Side-chain recognition between a nanobody and a bacterial YgjP-like metallopeptidase domain-containing protein

Target sequence: MSNKEFKDRVLSWAKIINVNPKEIQIRKMKRKWASCSSNGRLSFNEELLCQSLEFIDYVIVHELLHLRYPTHNKMFKLMLDIYLKEAEKIK

Starting nanobody sequence: QVQLQESGGGLVQAGGSLRLSCAASGSNFRDNDYGWYRQAPGKQREFVAISYAYSGLYAGSVKGRFTISRDNAKNTVYLQMNSLEPEDTAVYYCNVEEGGELYWGQGTQVTVSA

Structure prediction before any mutation:
């Protein structure tokens, strides 16, 4: 997956979830698949682009949900499950 | 602080089964997503399965053959691997994200002979 394709996919998920990331970066990361700054900047590990679409979507949805739910509370877990199950149906 | 210990790897014939275990310590086990990844020689580490929220997610290549599960009382994550193929040969790692960082186990070797 190219950088452009990946960023377009993040933006597509952001519209579905109804959140607005301030910035989307793809960079080398040693100990993380992704991170979210307090300002709403998302960073993604470049190694993620080589993974399966299922995992790519998991990481994207997981990070976007942190813009709305800062912790892994019950609502975060419920919404993560709902969105990823909808992605499975589209396949 | 977070420690992960894989076990259950070994040599198995094609079509056989193995169950991998990952014992976790130093983590809030119930609140974290735990995953399995694998790395074959000369390849990048690839996603296999993740236990998240109320569900399991699988790479397409293992879906229907592998099942991730966990035992919260034992702080242990399992990967049941059925219908193993030579292409499943790799070192298998479990991981968890804690405090914004990924923690990895040391890995367990799985070898599937034709």
């Amino acid at each position: 997956m190219s950088n452009k394709e990946f960023k377009d996919r993040v933006l597509s998920w952001a519209k579905i979830i109804n959140v607005n990331p301030k910035e989307i970066q793809i960079r080398k990361m040693k100990r993380k698949w992704a991170s979210c700054s307090s300002n709403g900047r998302l960073s993604f590990n470049e190694e993620l682009l080589c993974q399966s679409l299922e995992f790519i979507d998991y990481v994207i949805v997981h990070e976007l949900l942190h813009l709305r739910y800062p912790t892994h509370n019950k609502m975060f877990k419920l919404m993560l499950d709902i969105y990823l199950k909808e992605a499975e149906k589209i396949k | 602080q977070v420690q992960l210990q894989e076990s259950g790897g070994g040599l198995v014939q094609a079509g056989g089964s193995l169950r991998l275990s990952c014992a976790a310590s130093g983590s809030n086990f119930r609140d974290n997503d735990y995953g399995w990844y694998r790395q074959a020689p000369g390849k990048q580490r690839e996603f296999v399965a993740i236990s998240y929220a109320y569900s399991g997610l699988y790479a397409g290549s293992v879906k229907g053959r592998f099942t991730i599960s966990r035992d919260n009382a034992k702080n242990t994550v399992y990967l049941q691997m059925n219908s193993l193929e030579p292409e499943d040969t790799a070192v298998y790692y479990c991981n968890v994200e804690e405090g914004g960082e990924l923690y990895w186990g040391q890995g367990t070797q799985v070898t599937v002979s034709a």

The site lay mainly on the target's helices, around Phe55, Tyr58 and the stretch from Lys77 to Leu84, and extended to a loop bearing Arg31 and Trp33. The starting binder met the helices chiefly with CDR2 and the loop with CDR3, while its framework residues Tyr37 and Phe47 rested against target Phe55. Numbering is sequential along each chain, with no antibody scheme applied. All structures and outcomes were computed, and none was measured.

The first mutant had tyrosine in place of binder Asp31 and lysine in place of Leu57, substitutions predicted to reduce affinity sharply. Asp31 had formed a salt bridge with target Lys77, and Leu57 had lain against target Glu54 and Tyr58. No reliable complex emerged, so the loss could have come from removing the acid, charging a nonpolar contact, or both.

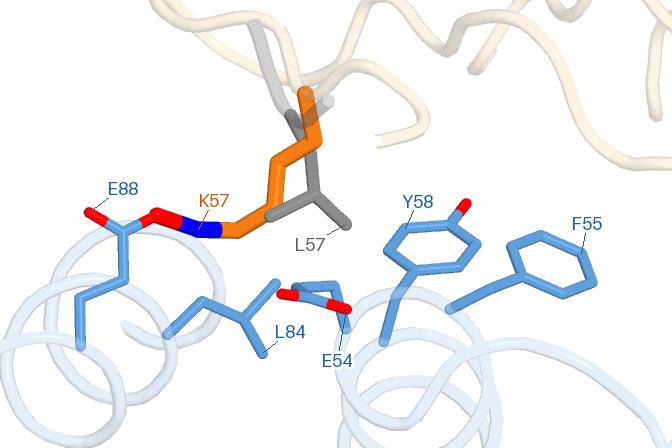
Lysine in place of binder Leu57 near target Glu54, Phe55 and Tyr58, with the old side chain gray, the new one orange and target residues blue. Dashes in these pictures mark polar contacts in a single prediction; the text counts only contacts that most of the models share.

With arginine in place of binder Leu57 and tryptophan in place of binder Tyr58, modelled engagement was far worse than for the running best, still the starting design. The tyrosine had only grazed target Glu54, and the mutant's placement was uncertain. A long cation at 57 may have been unsuitable, although it was never tested alone.

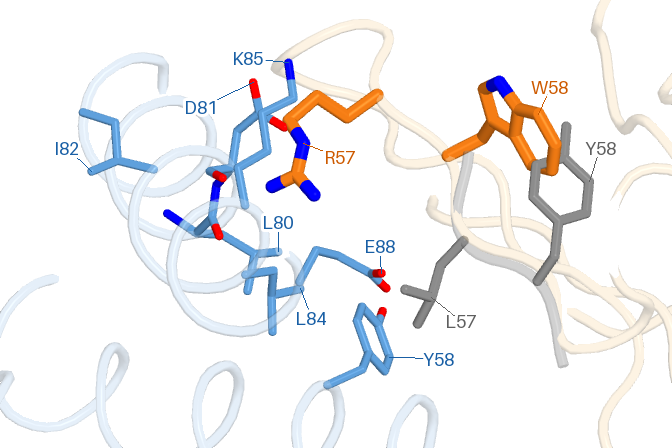
Arginine and tryptophan in place of binder Leu57 and Tyr58, laid onto the earlier pose near target Tyr58, Asp81 and Leu84.

For the mutant with proline in place of binder Ala53 and isoleucine in place of Leu57, predicted affinity increased. Proline kept alanine's contact with target Lys77, while isoleucine stayed on target Glu54 and traded target Tyr58 for Leu84. Binder Tyr52 gained a hydrogen bond to target Asp81, and binder Ser55 lost its bonds to Asp81 and Lys85. Proline's rigid ring and isoleucine's branching may have settled CDR2, and both swaps were carried forward.

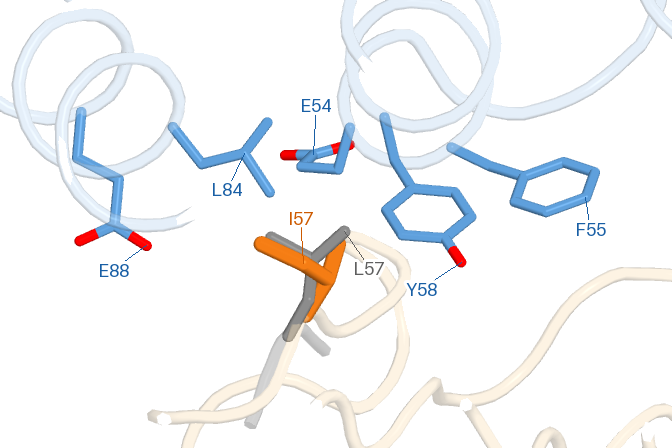
Isoleucine in place of binder Leu57 near target Glu54, Tyr58 and Leu84.

Carrying phenylalanine in place of Tyr52 and methionine in place of Glu101, the binder was expected to attach far less firmly. Tyr52 had covered target Leu80, Asp81 and Leu84, whereas Glu101 had only skirted target Arg31 and Lys32. Phenylalanine lacks the hydroxyl for a bond to Asp81, but without a dependable model neither swap could be singled out.

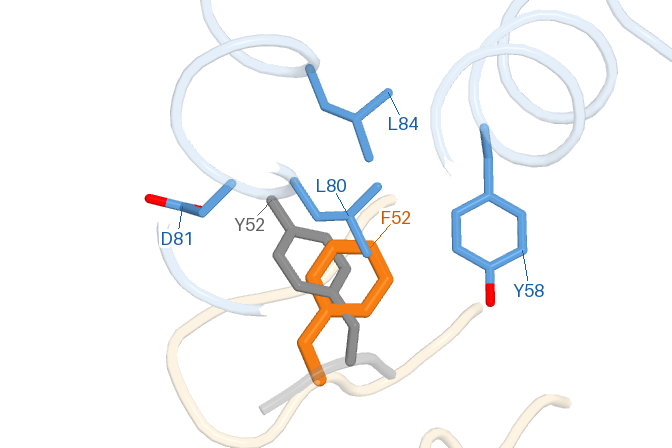
Phenylalanine in place of binder Tyr52 beside target Leu80, Asp81 and Leu84.

Leucine in place of binder Pro53, evaluated with phenylalanine in place of Asn95, hurt predicted binding. Position 53 moved from target Lys77 to Asp81, and Phe95 found no lasting partner where asparagine had brushed target Trp33. The binder shifted and Tyr52 lost its hydrogen bond to target Asp81, suggesting that the added bulk was poorly accommodated.

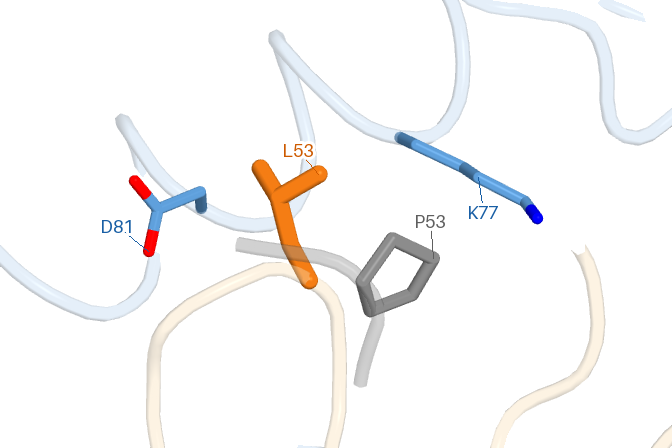
Leucine in place of binder Pro53 near target Lys77 and Asp81.

Tryptophan in place of binder Glu97, together with phenylalanine in place of Leu102, was a predicted regression from the running best. Glutamate had scarcely reached target His62, whereas tryptophan spread across target Trp33, Tyr58, Val59 and His62. Phe102 kept leucine's contacts with target Arg31, Lys32 and Trp33. Binder Arg45 lost a backbone hydrogen bond to target Gln51, but the contacts offered no clear explanation.

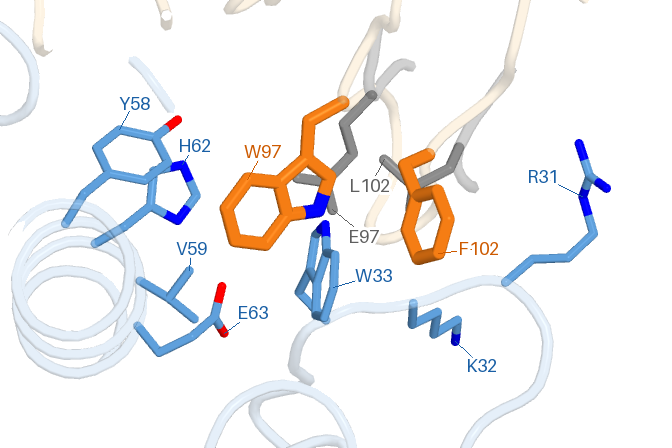
Tryptophan and phenylalanine in place of binder Glu97 and Leu102 among target Arg31, Trp33, Tyr58 and His62.

Phenylalanine in place of binder Tyr54 and glutamine in place of Ser55 greatly reduced predicted affinity. Tyr54 had rested on target Lys77, Leu78 and Asp81, with Ser55 at the fringe of Asp81 and Lys85. The mutant could not be placed with confidence, leaving open whether the missing hydroxyl or the longer neighbor mattered.

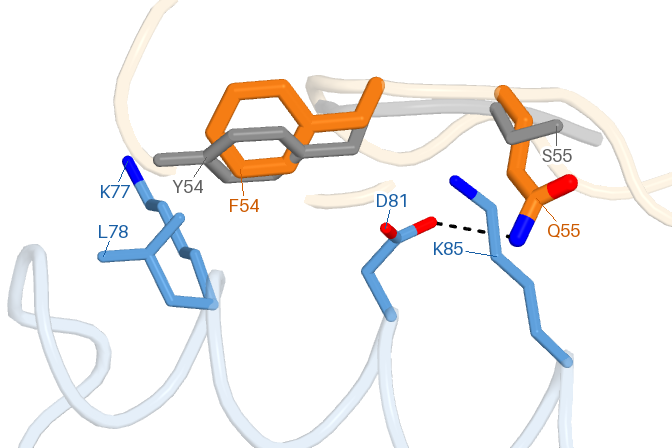
Phenylalanine and glutamine in place of binder Tyr54 and Ser55 near target Lys77, Leu78, Asp81 and Lys85.

With histidine in place of binder Ile50 and glycine in place of Leu102, the target was predicted to be engaged far worse, and no trustworthy arrangement was found. Ile50 had leaned on target Phe55 and Tyr58, and Leu102 on target Arg31, Lys32 and Trp33. Making one nonpolar side chain polar and removing the other plausibly weakened both patches.

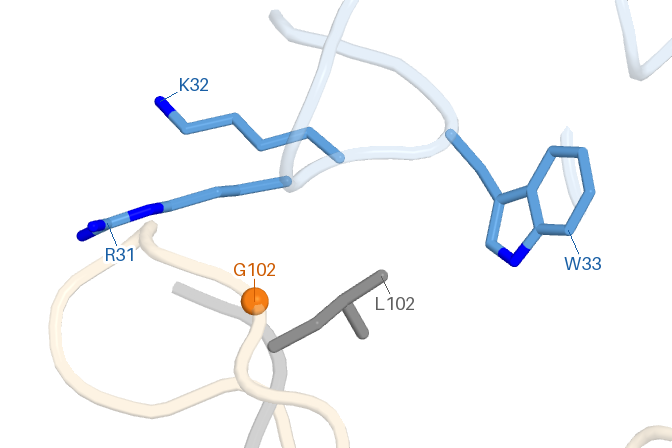
Glycine in place of binder Leu102 beside target Arg31, Lys32 and Trp33.

For the mutant with alanine in place of binder Pro53 and arginine in place of Glu101, computed affinity decreased. Alanine still touched target Lys77, but binder Tyr54 slipped off target Leu78 and Asp81. Arginine set a positive charge close to target Arg31, where glutamate had made light contact. Repulsion, a looser CDR2 or both could have been responsible.

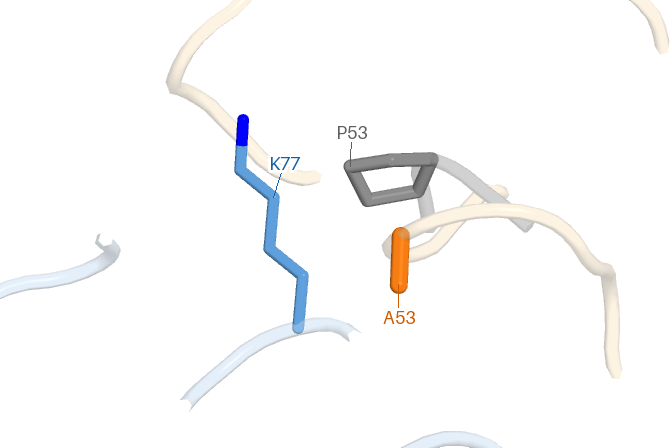
Alanine in place of binder Pro53 beside target Lys77.

Carrying tyrosine in place of Glu97, the binder was expected to attach far more firmly. Where glutamate had only skimmed target His62, the ring lay against target Trp33, Tyr58, Val59 and His62, and the residue formed a hydrogen bond with target Glu63. Tyrosine apparently suited a largely aromatic pocket with an acid at its edge. The earlier tryptophan, tested with a second swap, had reached the same four residues without that bond. This mutant became the running best.

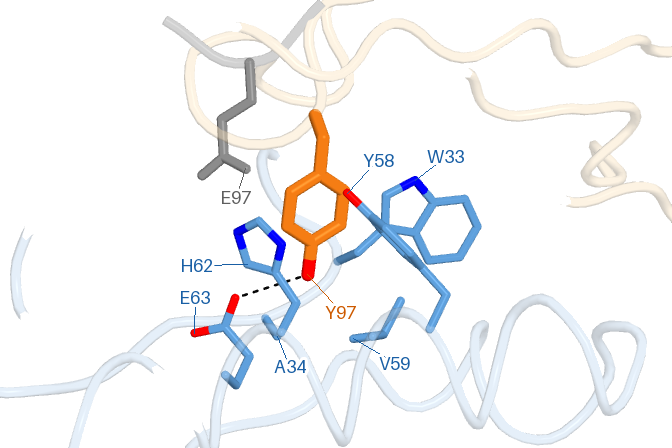
Tyrosine in place of binder Glu97 among target Trp33, Tyr58, Val59, His62 and Glu63.

Lysine in place of binder Glu101, evaluated alone, hurt predicted binding severely. In the running best, the glutamate formed a salt bridge with target Arg31, whereas lysine merely lay against target Lys32. Binder Arg45 and Phe47 also lost their backbone hydrogen bonds to target Gln51. As with arginine here, a cation seemed ill matched to this basic loop.

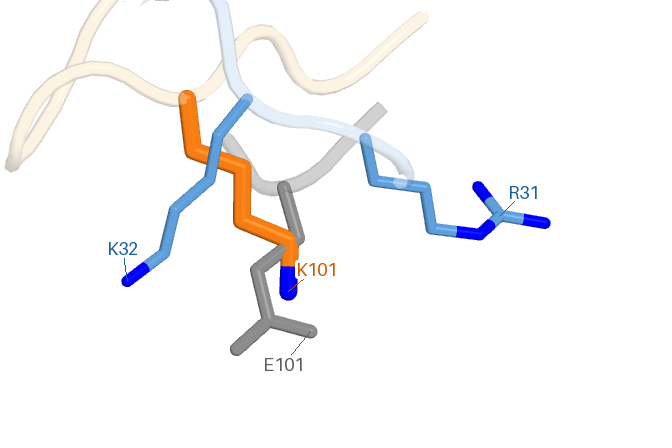
Lysine in place of binder Glu101 near target Arg31 and Lys32.

Lysine in place of binder Ser55, with valine in place of binder Tyr58, was a large predicted step back. The original residues had only marginal contact with target Asp81 and Glu54, respectively. The mutant gave no credible complex, and the contacts did not explain why.

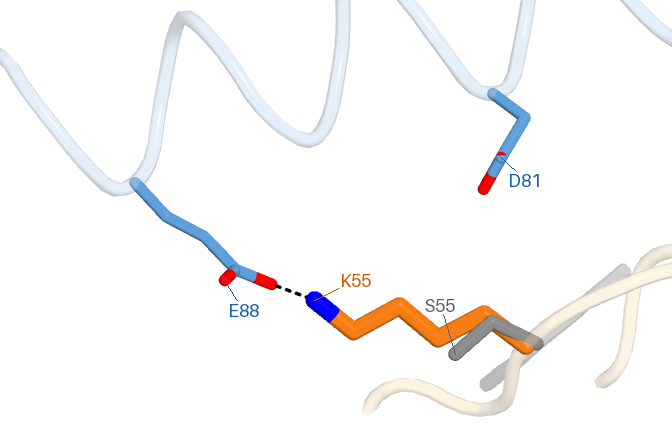
Lysine in place of binder Ser55 near target Asp81 and Glu88.

Lysine in place of binder Tyr52 and glycine in place of Glu101 cut predicted affinity steeply. Lysine made a salt bridge with target Asp81 and touched target Tyr58 and Leu84, but lost tyrosine's contact with Leu80. Glycine gave up the salt bridge to target Arg31. The new ion pair seemingly could not offset losing both a ring and an acid.

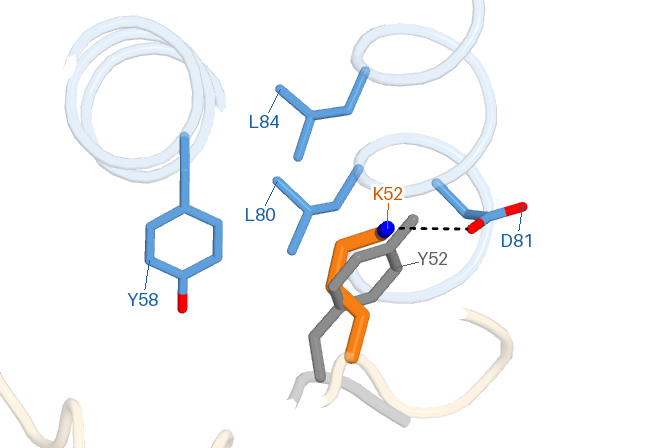
Lysine in place of binder Tyr52 among target Tyr58, Leu80, Asp81 and Leu84.

With leucine in place of binder Tyr97, modelled engagement was far worse than for the running best. Leucine retained target Trp33 and Tyr58 but lost Val59, His62 and the hydrogen bond to Glu63. Nonpolar character alone appeared insufficient without tyrosine's reach and hydroxyl.

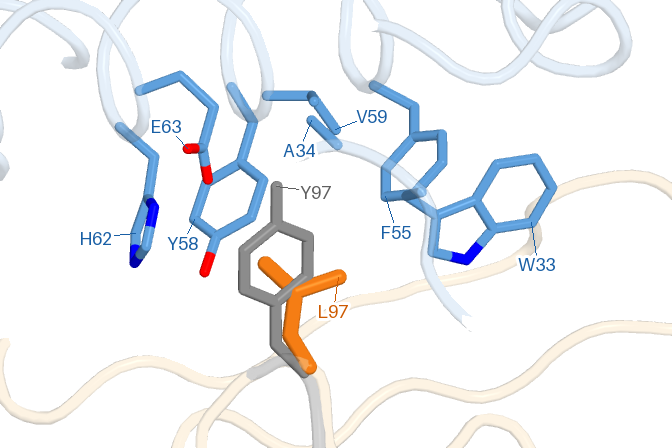
Leucine in place of binder Tyr97 among target Trp33, Tyr58, Val59, His62 and Glu63.

For the mutant with valine in place of binder Tyr34 and glycine in place of Tyr103, predicted affinity rose. Neither tyrosine had held a steady target contact, nor did valine, and glycine only brushed target Arg31. Binder Leu102 even lost its backbone hydrogen bond to Arg31 and its packing against Arg31 and Lys32. The contacts did not account for the gain, which may have involved loop shape, and both swaps were kept.

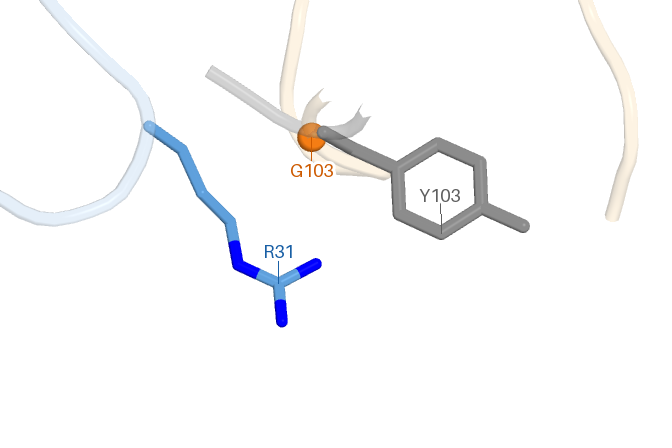
Glycine in place of binder Tyr103 near target Arg31.

Carrying serine in place of Tyr52, the binder was expected to attach less firmly. Serine held none of tyrosine's contacts with target Leu80, Asp81 and Leu84, and binder Glu98 lost hydrogen bonds to target His62 and His72, although Leu102 regained its loop contacts. A hydroxyl on so short a side chain probably could not span the gap.

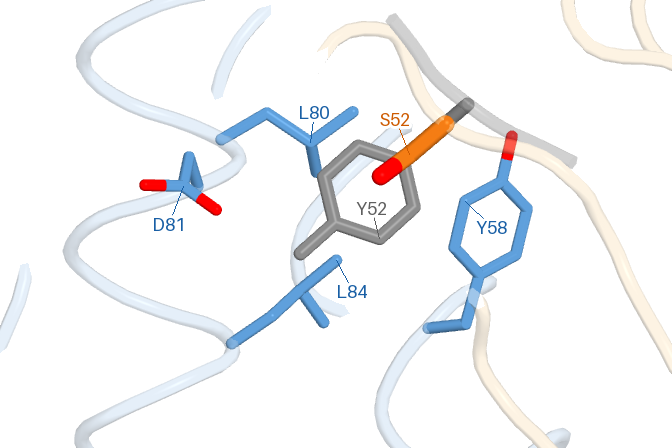
Serine in place of binder Tyr52 near target Leu80, Asp81 and Leu84.

The best design overall combined the swaps to Val34, Pro53, Ile57, Tyr97 and Gly103. It had a confidently modelled interface and was predicted to bind far better than the starting nanobody.

Final nanobody sequence: QVQLQESGGGLVQAGGSLRLSCAASGSNFRDNDVGWYRQAPGKQREFVAISYPYSGIYAGSVKGRFTISRDNAKNTVYLQMNSLEPEDTAVYYCNVYEGGELGWGQGTQVTVSA

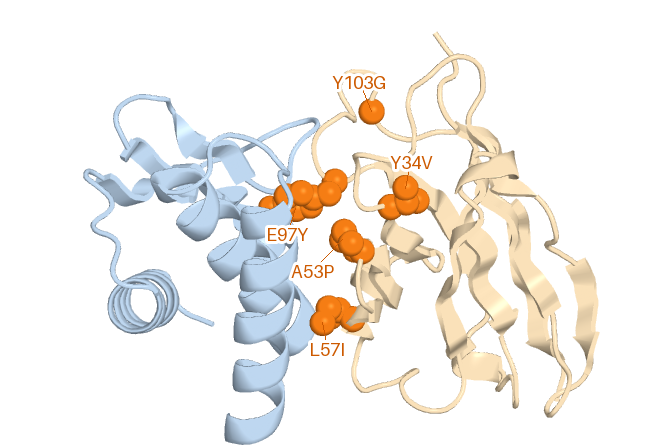
The final complex, with the target pale blue, the binder pale orange and side chains that differ from the start as orange spheres.

The predictions favored two binder tyrosines, each pairing ring contacts with a hydrogen bond to an acid. Tyr97 occupied the pocket of target Trp33, Tyr58, Val59 and His62 and reached Glu63, while Tyr52 covered target Leu80 and Leu84 and reached Asp81. Binder position 101 favored glutamate beside target Arg31. Proline at 53 with isoleucine at 57, and valine at 34 with glycine at 103, were favored as pairs. Supporting contacts came from binder Tyr37, Phe47 and Ile50 on the target's aromatic residues, binder Tyr54 on target Lys77 and Asp81, and binder Glu98 among target His62, His66 and His72.

The predictions argued most directly against leucine at binder position 97, serine at 52 and lysine at 101. Mutants with a new positive charge at 52, 55 or 57 also fared poorly despite nearby target acids, although each carried a second swap.